Client: The target is an NLPC/P60 domain endopeptidase from an unclassified Caudoviricetes virus, possibly just one domain of the protein, and the starting design is an 82-residue minibinder.

Target sequence: MNVGEAYHAGYDCAHGVATEYASIGVDLGDTFDCDHFSIMFVRRLRKIFHRVDTPRDWDLIVMRKGSNQPHVGVMRYRRVKHNHGVGASGAVVSDNLGYIKRIYPNVTYWRLNDHSNISPDRLGRDD

Starting binder: NKKEKEKVIAEKVKELIKLLKKFGLSSPKSIKADIAFMKRRVKRKKPKTAEELRKFLEKLLKEYREDIEEMFLTPEELKKLQ

This is the structural model for those sequences.
Amino acid sequence: MNVGEAYHAGYDCAHGVATEYASIGVDLGDTFDCDHFSIMFVRRLRKIFHRVDTPRDWDLIVMRKGSNQPHVGVMRYRRVKHNHGVGASGAVVSDNLGYIKRIYPNVTYWRLNDHSNISPDRLGRDD
Amino acid sequence: NKKEKEKVIAEKVKELIKLLKKFGLSSPKSIKADIAFMKRRVKRKKPKTAEELRKFLEKLLKEYREDIEEMFLTPEELKKLQ
């Protein structure tokens, strides 16, 4: 995803993350979008990533505020690259992590597993 | 028997929705998908009695909660659950 690309239906924060990981050959699946933030989504991510305490480049950044829908981004060049929607406006931006942590009380970091060549069948498997 | 099972499913659907809303997984598409996912697991399990169904769904919802909590809770929050 490129900074300045517009947020819209069909290109939300999760689509941006999926696009970013696709650029290095990591397939997050066909329904990786905000409308499909479900238990299947959570289970899929836990198969691809493991939790870490300190972020590095190419870590998945999960940002939460209360009971709001989770927001996601990718750590790139020591900044959080994310497609942040604001109603009819919004775009892909690169934000300082400290700024992100001021907005989102709950931020967690997820690193690709060493076996990132997980087949699409395993990623979409129900169970 | 069938009515008893339907009652248990309806009760657990309410619990599932409450869990999803707590973590912001509450879009109409997400809720619909997770209800279908839970019902598909019940169909595969083929529980014989309403009591067996209840035990299965209690275990399943606990697994869903743990998956969600490991994804979204901070290390400090996870410690409080132990």
């Amino acid at each position: 995803m490129n900074v300045g690309e517009a947020y819209h239906a069909g290109y939300d924060c999760a689509h941006g993350v999926a696009t970013e990981y696709a650029s290095i050959g990591v397939d997050l699946g066909d329904t990786f979008d905000c409308d499909h933030f479900s238990i299947m989504f959570v289970r899929r991510l836990r198969k691809i990533f493991h939790r870490v305490d300190t972020p590095r480049d190419w870590d998945l950044i999960v940002m939460r505020k209360g009971s709001n829908q989770p927001h996601v981004g990718v750590m790139r060049y020591r900044r959080v690259k994310h497609n942040h929607g604001v109603g009819a406006s919004g775009a892909v931006v690169s934000d300082n992590l400290g700024y992100i942590k001021r907005i989102y009380p709950n931020v967690t970091y997820w690193r690709l597993n060493d076996h990132s060549n997980i087949s699409p069948d395993r990623l979409g498997r129900d169970d | 028997n069938k009515k008893e099972k339907e009652k248990v499913i309806a009760e657990k659907v309410k619990e599932l929705i409450k869990l999803l809303k707590k973590f912001g997984l509450s879009s109409p598409k997400s809720i619909k998908a997770d209800i279908a996912f839970m019902k598909r697991r019940v169909k595969r399990k083929k529980p014989k009695t309403a009591e067996e169904l209840r035990k299965f769904l209690e275990k399943l919802l606990k697994e869903y909660r743990e998956d969600i909590e490991e994804m979204f809770l901070t290390p400090e929050e996870l410690k409080k659950l132990q």

What site does the binder cover?

Consultant: A partly hydrophobic surface including target Ile39, Val42, Leu45, Val62 and Trp110, with positive charge from target Arg43, Arg46, Arg51 and Arg64. The binder meets it mainly through its second and third helices. All structures and binding effects discussed here are inferred by computation, not observed.

Client: The first candidate has the binder edits Asp34→Ala/Phe72→Met. How does it fare?

Consultant: It scores far below the starting design, which remains the running best. Binder Asp34, in helix 2, normally hydrogen-bonds to the backbone of target Ile39, while binder Phe72, in helix 3, rests against target Val42, Val62, Arg64 and Pro70. The candidate has no reliable predicted placement, and either loss could be responsible.

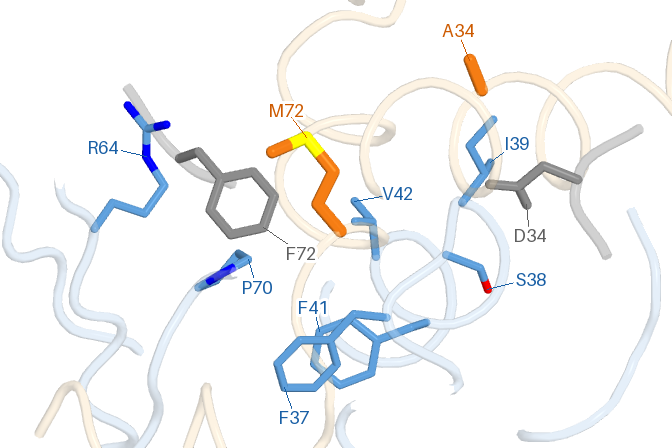
Asp34→Ala/Phe72→Met laid onto the earlier pose near target Ile39, Val42 and Arg64, with old side chains gray, new ones orange and target residues blue. Only one of the repeated predictions is pictured each time, with dashes for its possible hydrogen bonds; the discussion ignores those that don't recur across predictions.

Client: What about Phe37→Tyr/Leu78→Phe?

Consultant: The modelled interaction gets weaker, so neither edit stays. In helix 2, binder Tyr37 keeps the old contact with target Met40 and adds a hydrogen bond to target Arg43. In helix 4, binder Leu78 only grazes target Arg51, and phenylalanine there finds no lasting partner. These contacts do not readily explain the decline.

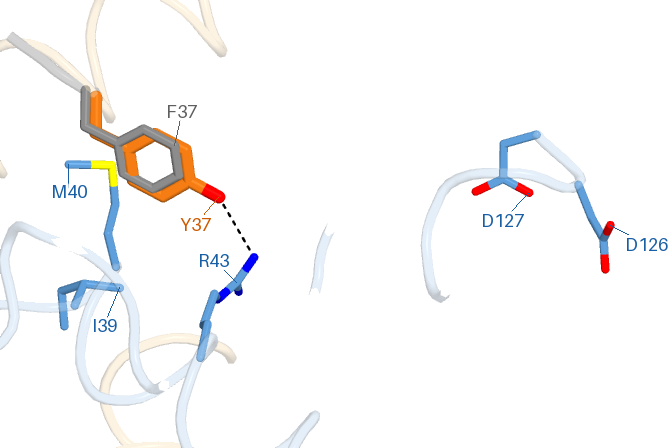
Binder Phe37→Tyr beside target Ile39, Met40 and Arg43.

Client: And Phe72→Gln/Thr74→Ser?

Consultant: That scores below the running best and is dropped. Binder Gln72 hydrogen-bonds to target Arg64 but gives up the ring's hydrophobic packing. In the following loop, binder Thr74 leans on target Asn106, whereas serine just brushes target Arg51. Contacts elsewhere come and go; the missing ring is a plausible cause, though not an isolated one.

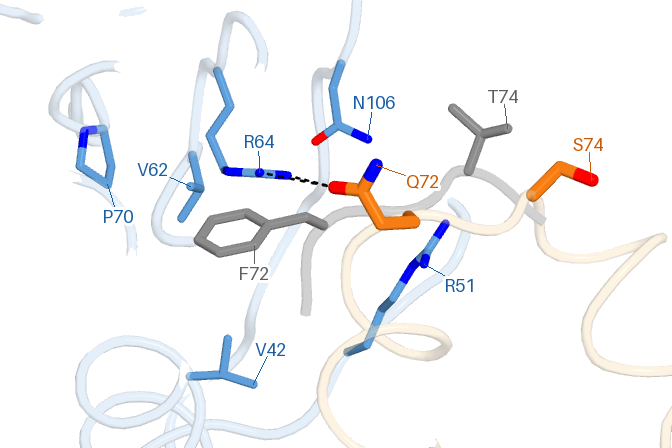
Phe72→Gln/Thr74→Ser with target Val42, Arg51, Val62, Arg64 and Asn106.

Client: What does Phe72→Asp do alone?

Consultant: The modelled interaction gets much weaker, and Phe72 stays. No dependable bound arrangement emerges. Aspartate probably fails to fill the space beside target Val42, Val62 and Pro70, and burying its charge would be costly even with target Arg64 nearby.

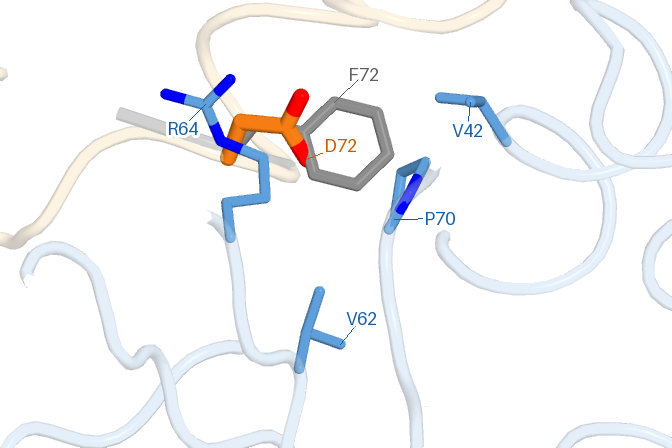
Phe72→Asp overlaid on the earlier pose, among target Val42, Val62, Arg64 and Pro70.

Client: How does Phe37→Lys/Leu73→Tyr compare?

Consultant: It scores about level with the running best, which is retained. Binder Lys37 hardly reaches target Met40, and binder Ser30 loses two hydrogen bonds to the target backbone. Binder loop position 73 still bonds to target Arg51 through its own backbone, which may explain why tyrosine is tolerated.

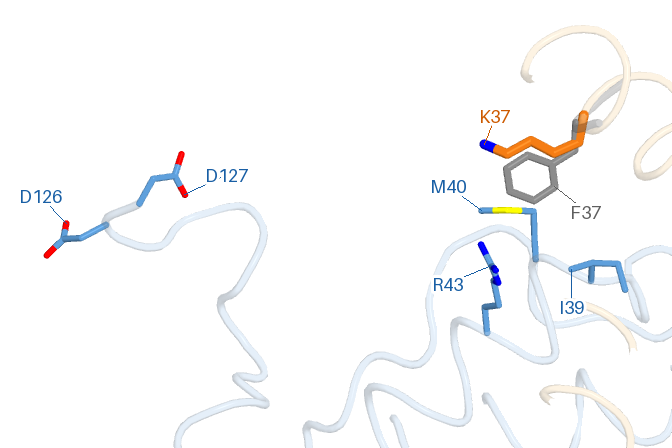
Binder Phe37→Lys near target Ile39, Met40 and Arg43.

Client: What happens with Glu70→Arg/Lys79→Ala?

Consultant: This candidate scores below the running best and is set aside. Binder position 70, in helix 3, keeps its backbone bond to target Arg51 and still lies against target Arg46, but now puts positive charge beside positive charge. Repulsion is the likely problem, since binder position 79 has no stable target contact either way.

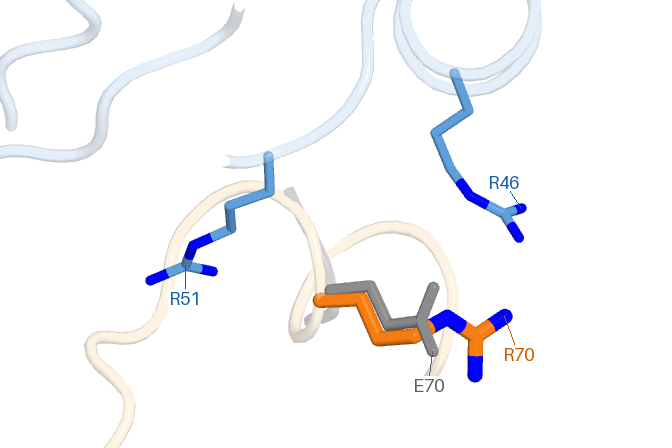
Glu70→Arg next to target Arg46 and Arg51.

Client: And Tyr64→Arg/Glu70→Arg?

Consultant: The modelled interaction gets far weaker, so both are discarded. Binder Tyr64, in helix 3, ordinarily covers target Ile39, but this candidate cannot be placed with confidence. Losing that ring while bringing two arginines toward an arginine-rich surface probably compounds the mismatch.

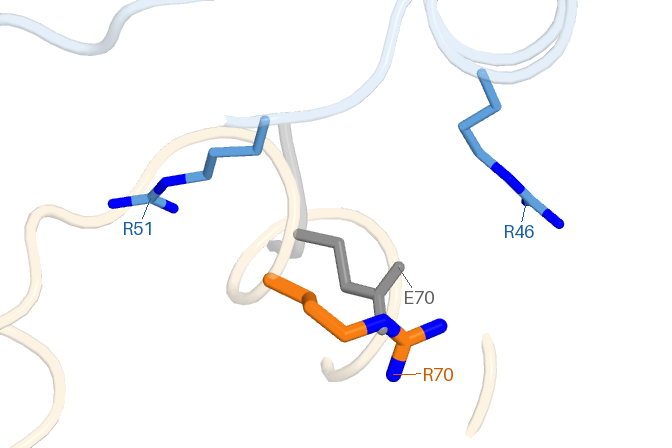
The Glu70→Arg edit of this pair, with target Arg46 and Arg51.

Client: What comes of Met71→Phe/Pro75→Lys?

Consultant: It scores above the starting design and becomes the running best. Binder Met71, in helix 3, touches target Val42, Leu45 and Trp110; phenylalanine keeps these and also reaches target Phe37, Arg46 and Val62, apparently filling the pocket more fully. In helix 4, binder Lys75 forms a salt bridge with target Asp53, which proline scarcely reaches. Either edit or both may contribute.

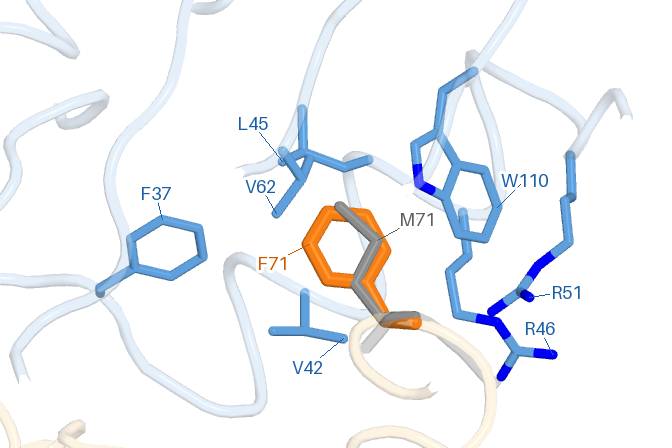
Met71→Phe among target Phe37, Val42, Leu45, Val62 and Trp110.

Client: From there, what about Phe23→Glu/Phe71→Tyr?

Consultant: That scores far below the running best and is not kept. Binder Phe23, in helix 1, lies against target Arg64, a contact glutamate does not maintain despite its opposite charge. Binder Tyr71 stays in the pocket and hydrogen-bonds to target Thr108, but loses target Val62, and the binder shifts. The lost packing and the added hydroxyl are both suspects.

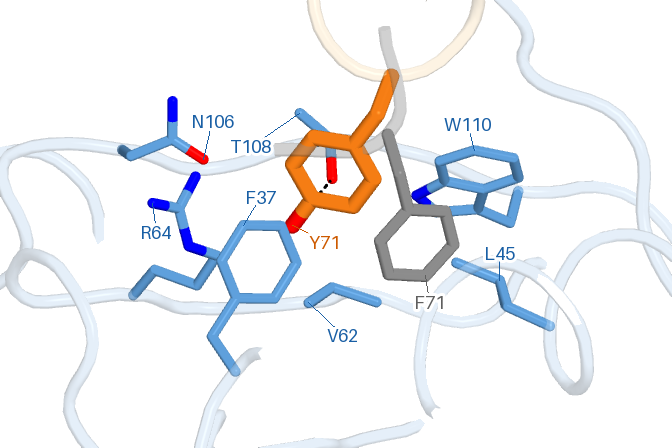
Phe71→Tyr with target Leu45, Val62, Thr108 and Trp110.

Client: How about Ala33→Tyr/Phe71→Trp?

Consultant: The modelled interaction gets much weaker, leaving the running best unchanged. In helix 2, binder Tyr33 reaches target Met40, where alanine only skims target Ser38. Binder Trp71, however, loses target Phe37, Leu45 and Val62 and the backbone bond to target Thr108. Binder salt bridges to target Arg43 and Arg46 also go. Tryptophan may be too bulky, though the tyrosine could share the blame.

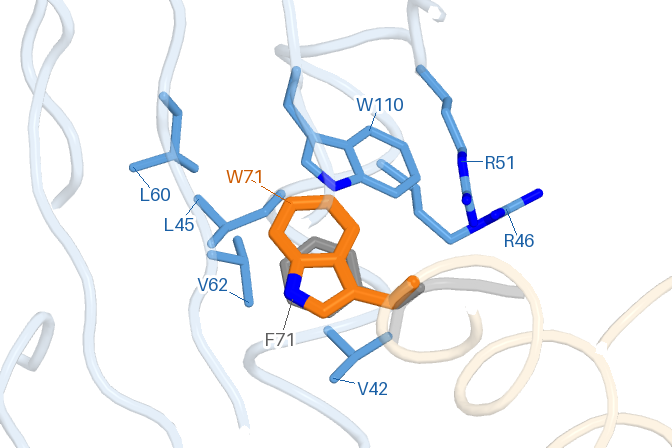
Phe71→Trp amid target Val42, Leu45, Arg46, Val62 and Trp110.

Client: What is the result for Asp34→Lys/Glu70→Gln?

Consultant: It scores far below the running best and is dropped, with no trustworthy pose to inspect. Lysine cannot accept a backbone hydrogen bond from target Ile39 as binder Asp34 can, and glutamine cannot reproduce binder Glu70's salt bridge with target Arg46. Both edits also make the binder more positive, which probably suits this site poorly.

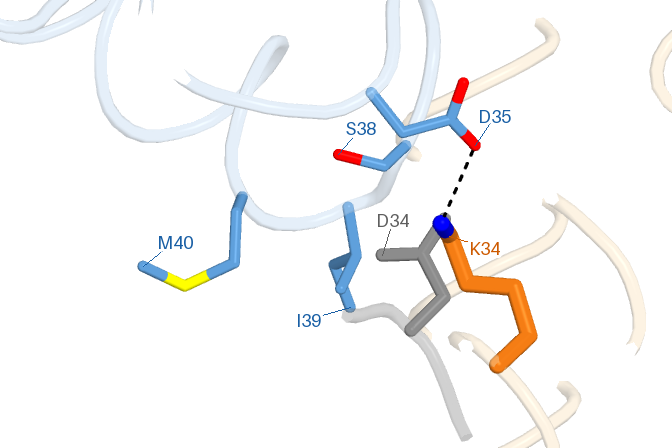
Asp34→Lys near target Asp35, Ser38, Ile39 and Met40.

Client: And Leu73→Glu/Thr74→Tyr, in the loop?

Consultant: The modelled interaction gets far weaker, so the loop stays as it is. Binder Glu73 gains a salt bridge with target Arg64, but binder Tyr74 barely meets target Asn106, against which threonine sits closely. Binder Lys75 loses its bridge to target Asp53, and binder Ser30 its backbone-to-backbone bond with target Asp35. The new charge pair seems unable to offset this wider disturbance.

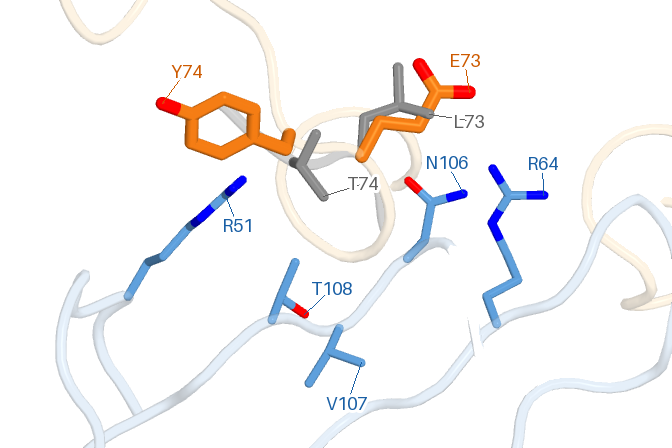
Leu73→Glu/Thr74→Tyr beside target Arg51, Arg64 and Asn106.

Client: What does Phe72→Tyr do by itself?

Consultant: It scores far below the running best, and phenylalanine stays. The ring still meets target Val42, Val62, Arg64 and Pro70, but no longer target Phe37, and binder Glu63 and Tyr64 lose contacts with target Arg43. Only a hydroxyl is added, suggesting that this spot has little tolerance for extra polarity or length.

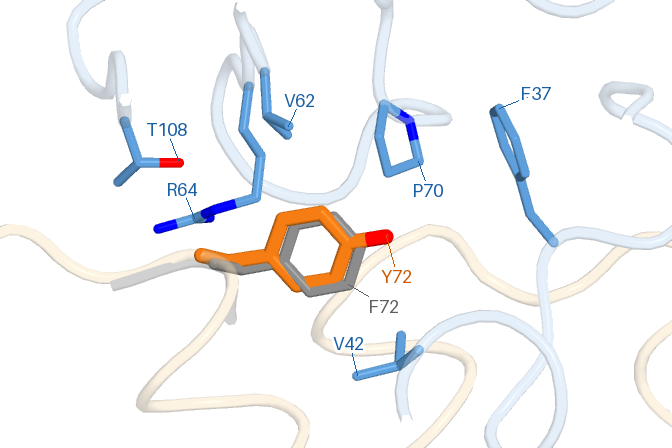
Phe72→Tyr among target Phe37, Val42, Val62, Arg64 and Pro70.

Client: How does Phe37→Glu/Tyr64→Trp fare?

Consultant: The modelled interaction gets stronger, and both edits carry forward. Binder Trp64 retains tyrosine's contacts with target Ile39 and Arg43 and extends to target Met40, which binder Glu37 also still touches. Binder Asp67 now settles against target Arg46, and binder Ile68 against target Val42. The larger ring may seat helix 3 better, while the acid may complement the positive surface.

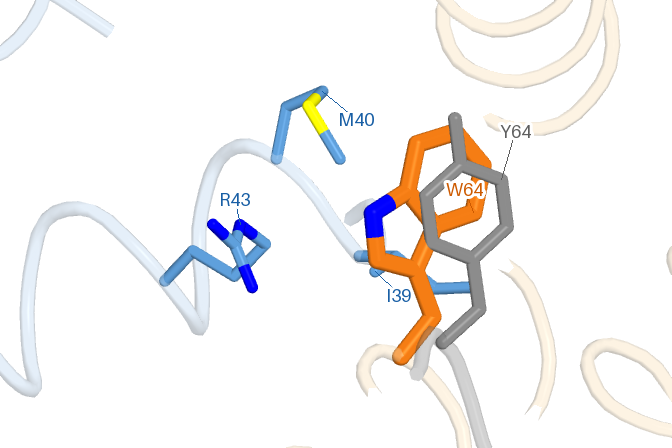
Tyr64→Trp with target Ile39, Met40 and Arg43.

Client: And Glu37→Asp/Trp64→Tyr?

Consultant: That scores below the new running best, so Glu37 and Trp64 remain. Both binder positions keep their target partners, but the recent packing gains at binder Asp67 and Ile68 disappear, and binder Phe71 loses target Phe37. This fits a role for tryptophan in seating the helix, although the shorter acid may matter too.

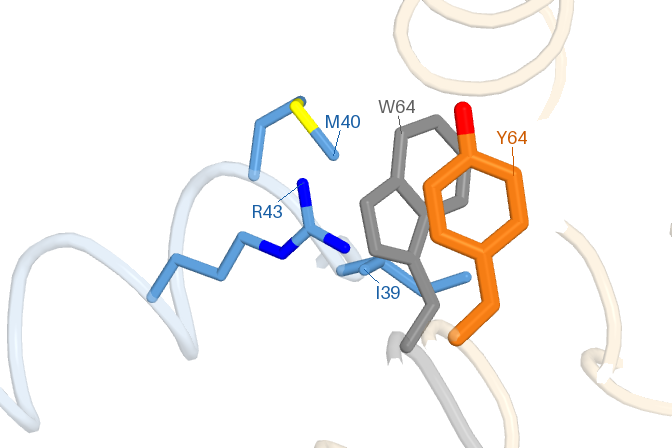
Trp64→Tyr beside target Ile39, Met40 and Arg43.

Client: What about Asp34→Val/Glu70→Tyr?

Consultant: The modelled interaction gets much weaker, and neither is adopted. Binder Asp34 hydrogen-bonds to the backbone of target Ile39 and Met40, apparently capping the start of a target helix, which valine cannot do. Binder Tyr70 adds packing against target Arg51 and Trp110 but forfeits the salt bridge to target Arg46. Losing either acid could explain the drop.

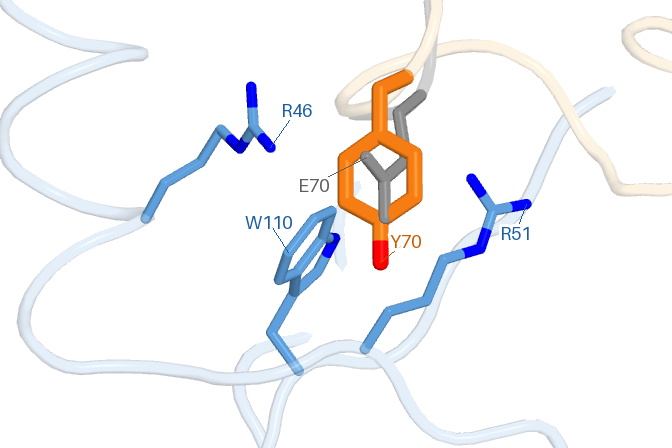
Glu70→Tyr near target Arg46, Arg51 and Trp110.

Client: Where does Ala33→Ile/Glu70→Asp land?

Consultant: It scores above the running best and replaces it. Binder Ala33 has no consistent target contact, whereas isoleucine reaches target His36, Ser38 and Met40. Binder Asp70 gives up packing against target Arg46 but preserves that salt bridge and the backbone bond to target Arg51. New packing with the charge retained is a reasonable explanation, though the two effects are not separated.

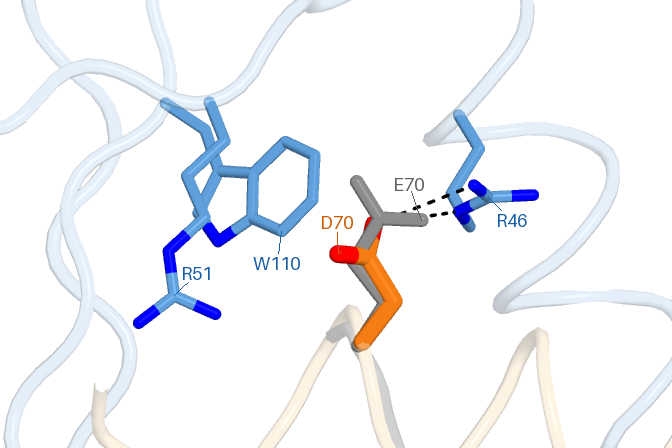
Glu70→Asp with target Arg46, Arg51 and Trp110.

Client: What does Glu77→Tyr do?

Consultant: The modelled interaction gets stronger, and the edit is kept. In helix 4, binder Glu77 has a salt bridge with target Arg64 and a hydrogen bond to target Asn106; tyrosine trades these for packing against Asn106. Backbone hydrogen bonds appear from binder Lys22 to target Arg64 and from binder Phe71 to target Trp110, and binder Ser27 nestles against target Asp35. The benefit may therefore be partly indirect.

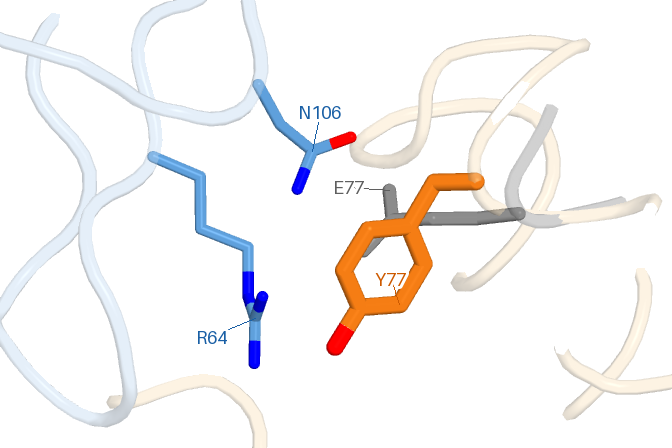
Glu77→Tyr beside target Arg64 and Asn106.

Client: Which design is the best overall?

Consultant: That last candidate, carrying Ala33→Ile/Phe37→Glu/Tyr64→Trp/Glu70→Asp/Met71→Phe/Pro75→Lys/Glu77→Tyr. It scores far above the start, and its interface is predicted with confidence.

Final binder: NKKEKEKVIAEKVKELIKLLKKFGLSSPKSIKIDIAEMKRRVKRKKPKTAEELRKFLEKLLKEWREDIEDFFLTKEYLKKLQ

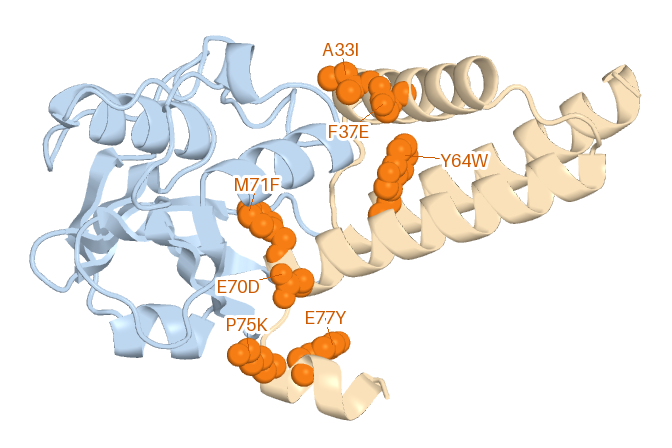
The final complex, with the target pale blue, the binder pale orange and side chains that differ from the start as orange spheres.

Client: So what does this target want from a binder?

Consultant: The predictions favor phenylalanine at binder positions 71 and 72, filling the hydrophobic patch around target Val42 and Val62. They also favor binder Asp34 against the backbone of target Ile39 and Met40, and acids at binder positions 67 and 70 facing the target's arginines. Around that core, they prefer binder Tyr77 against target Asn106, binder Ile33 and Trp64 around target Met40, binder Glu37 nearby, and binder Lys75 opposite target Asp53. Of the edits kept, only Tyr77 is supported on its own; the rest come in pairs.

The predictions argue against polar or charged replacements at binder position 72, even tyrosine. With less certainty, because the edits are paired, they also disfavor tyrosine or tryptophan at binder position 71, positive charge at 64 or 70, and giving up binder Asp34, Phe23 or Thr74.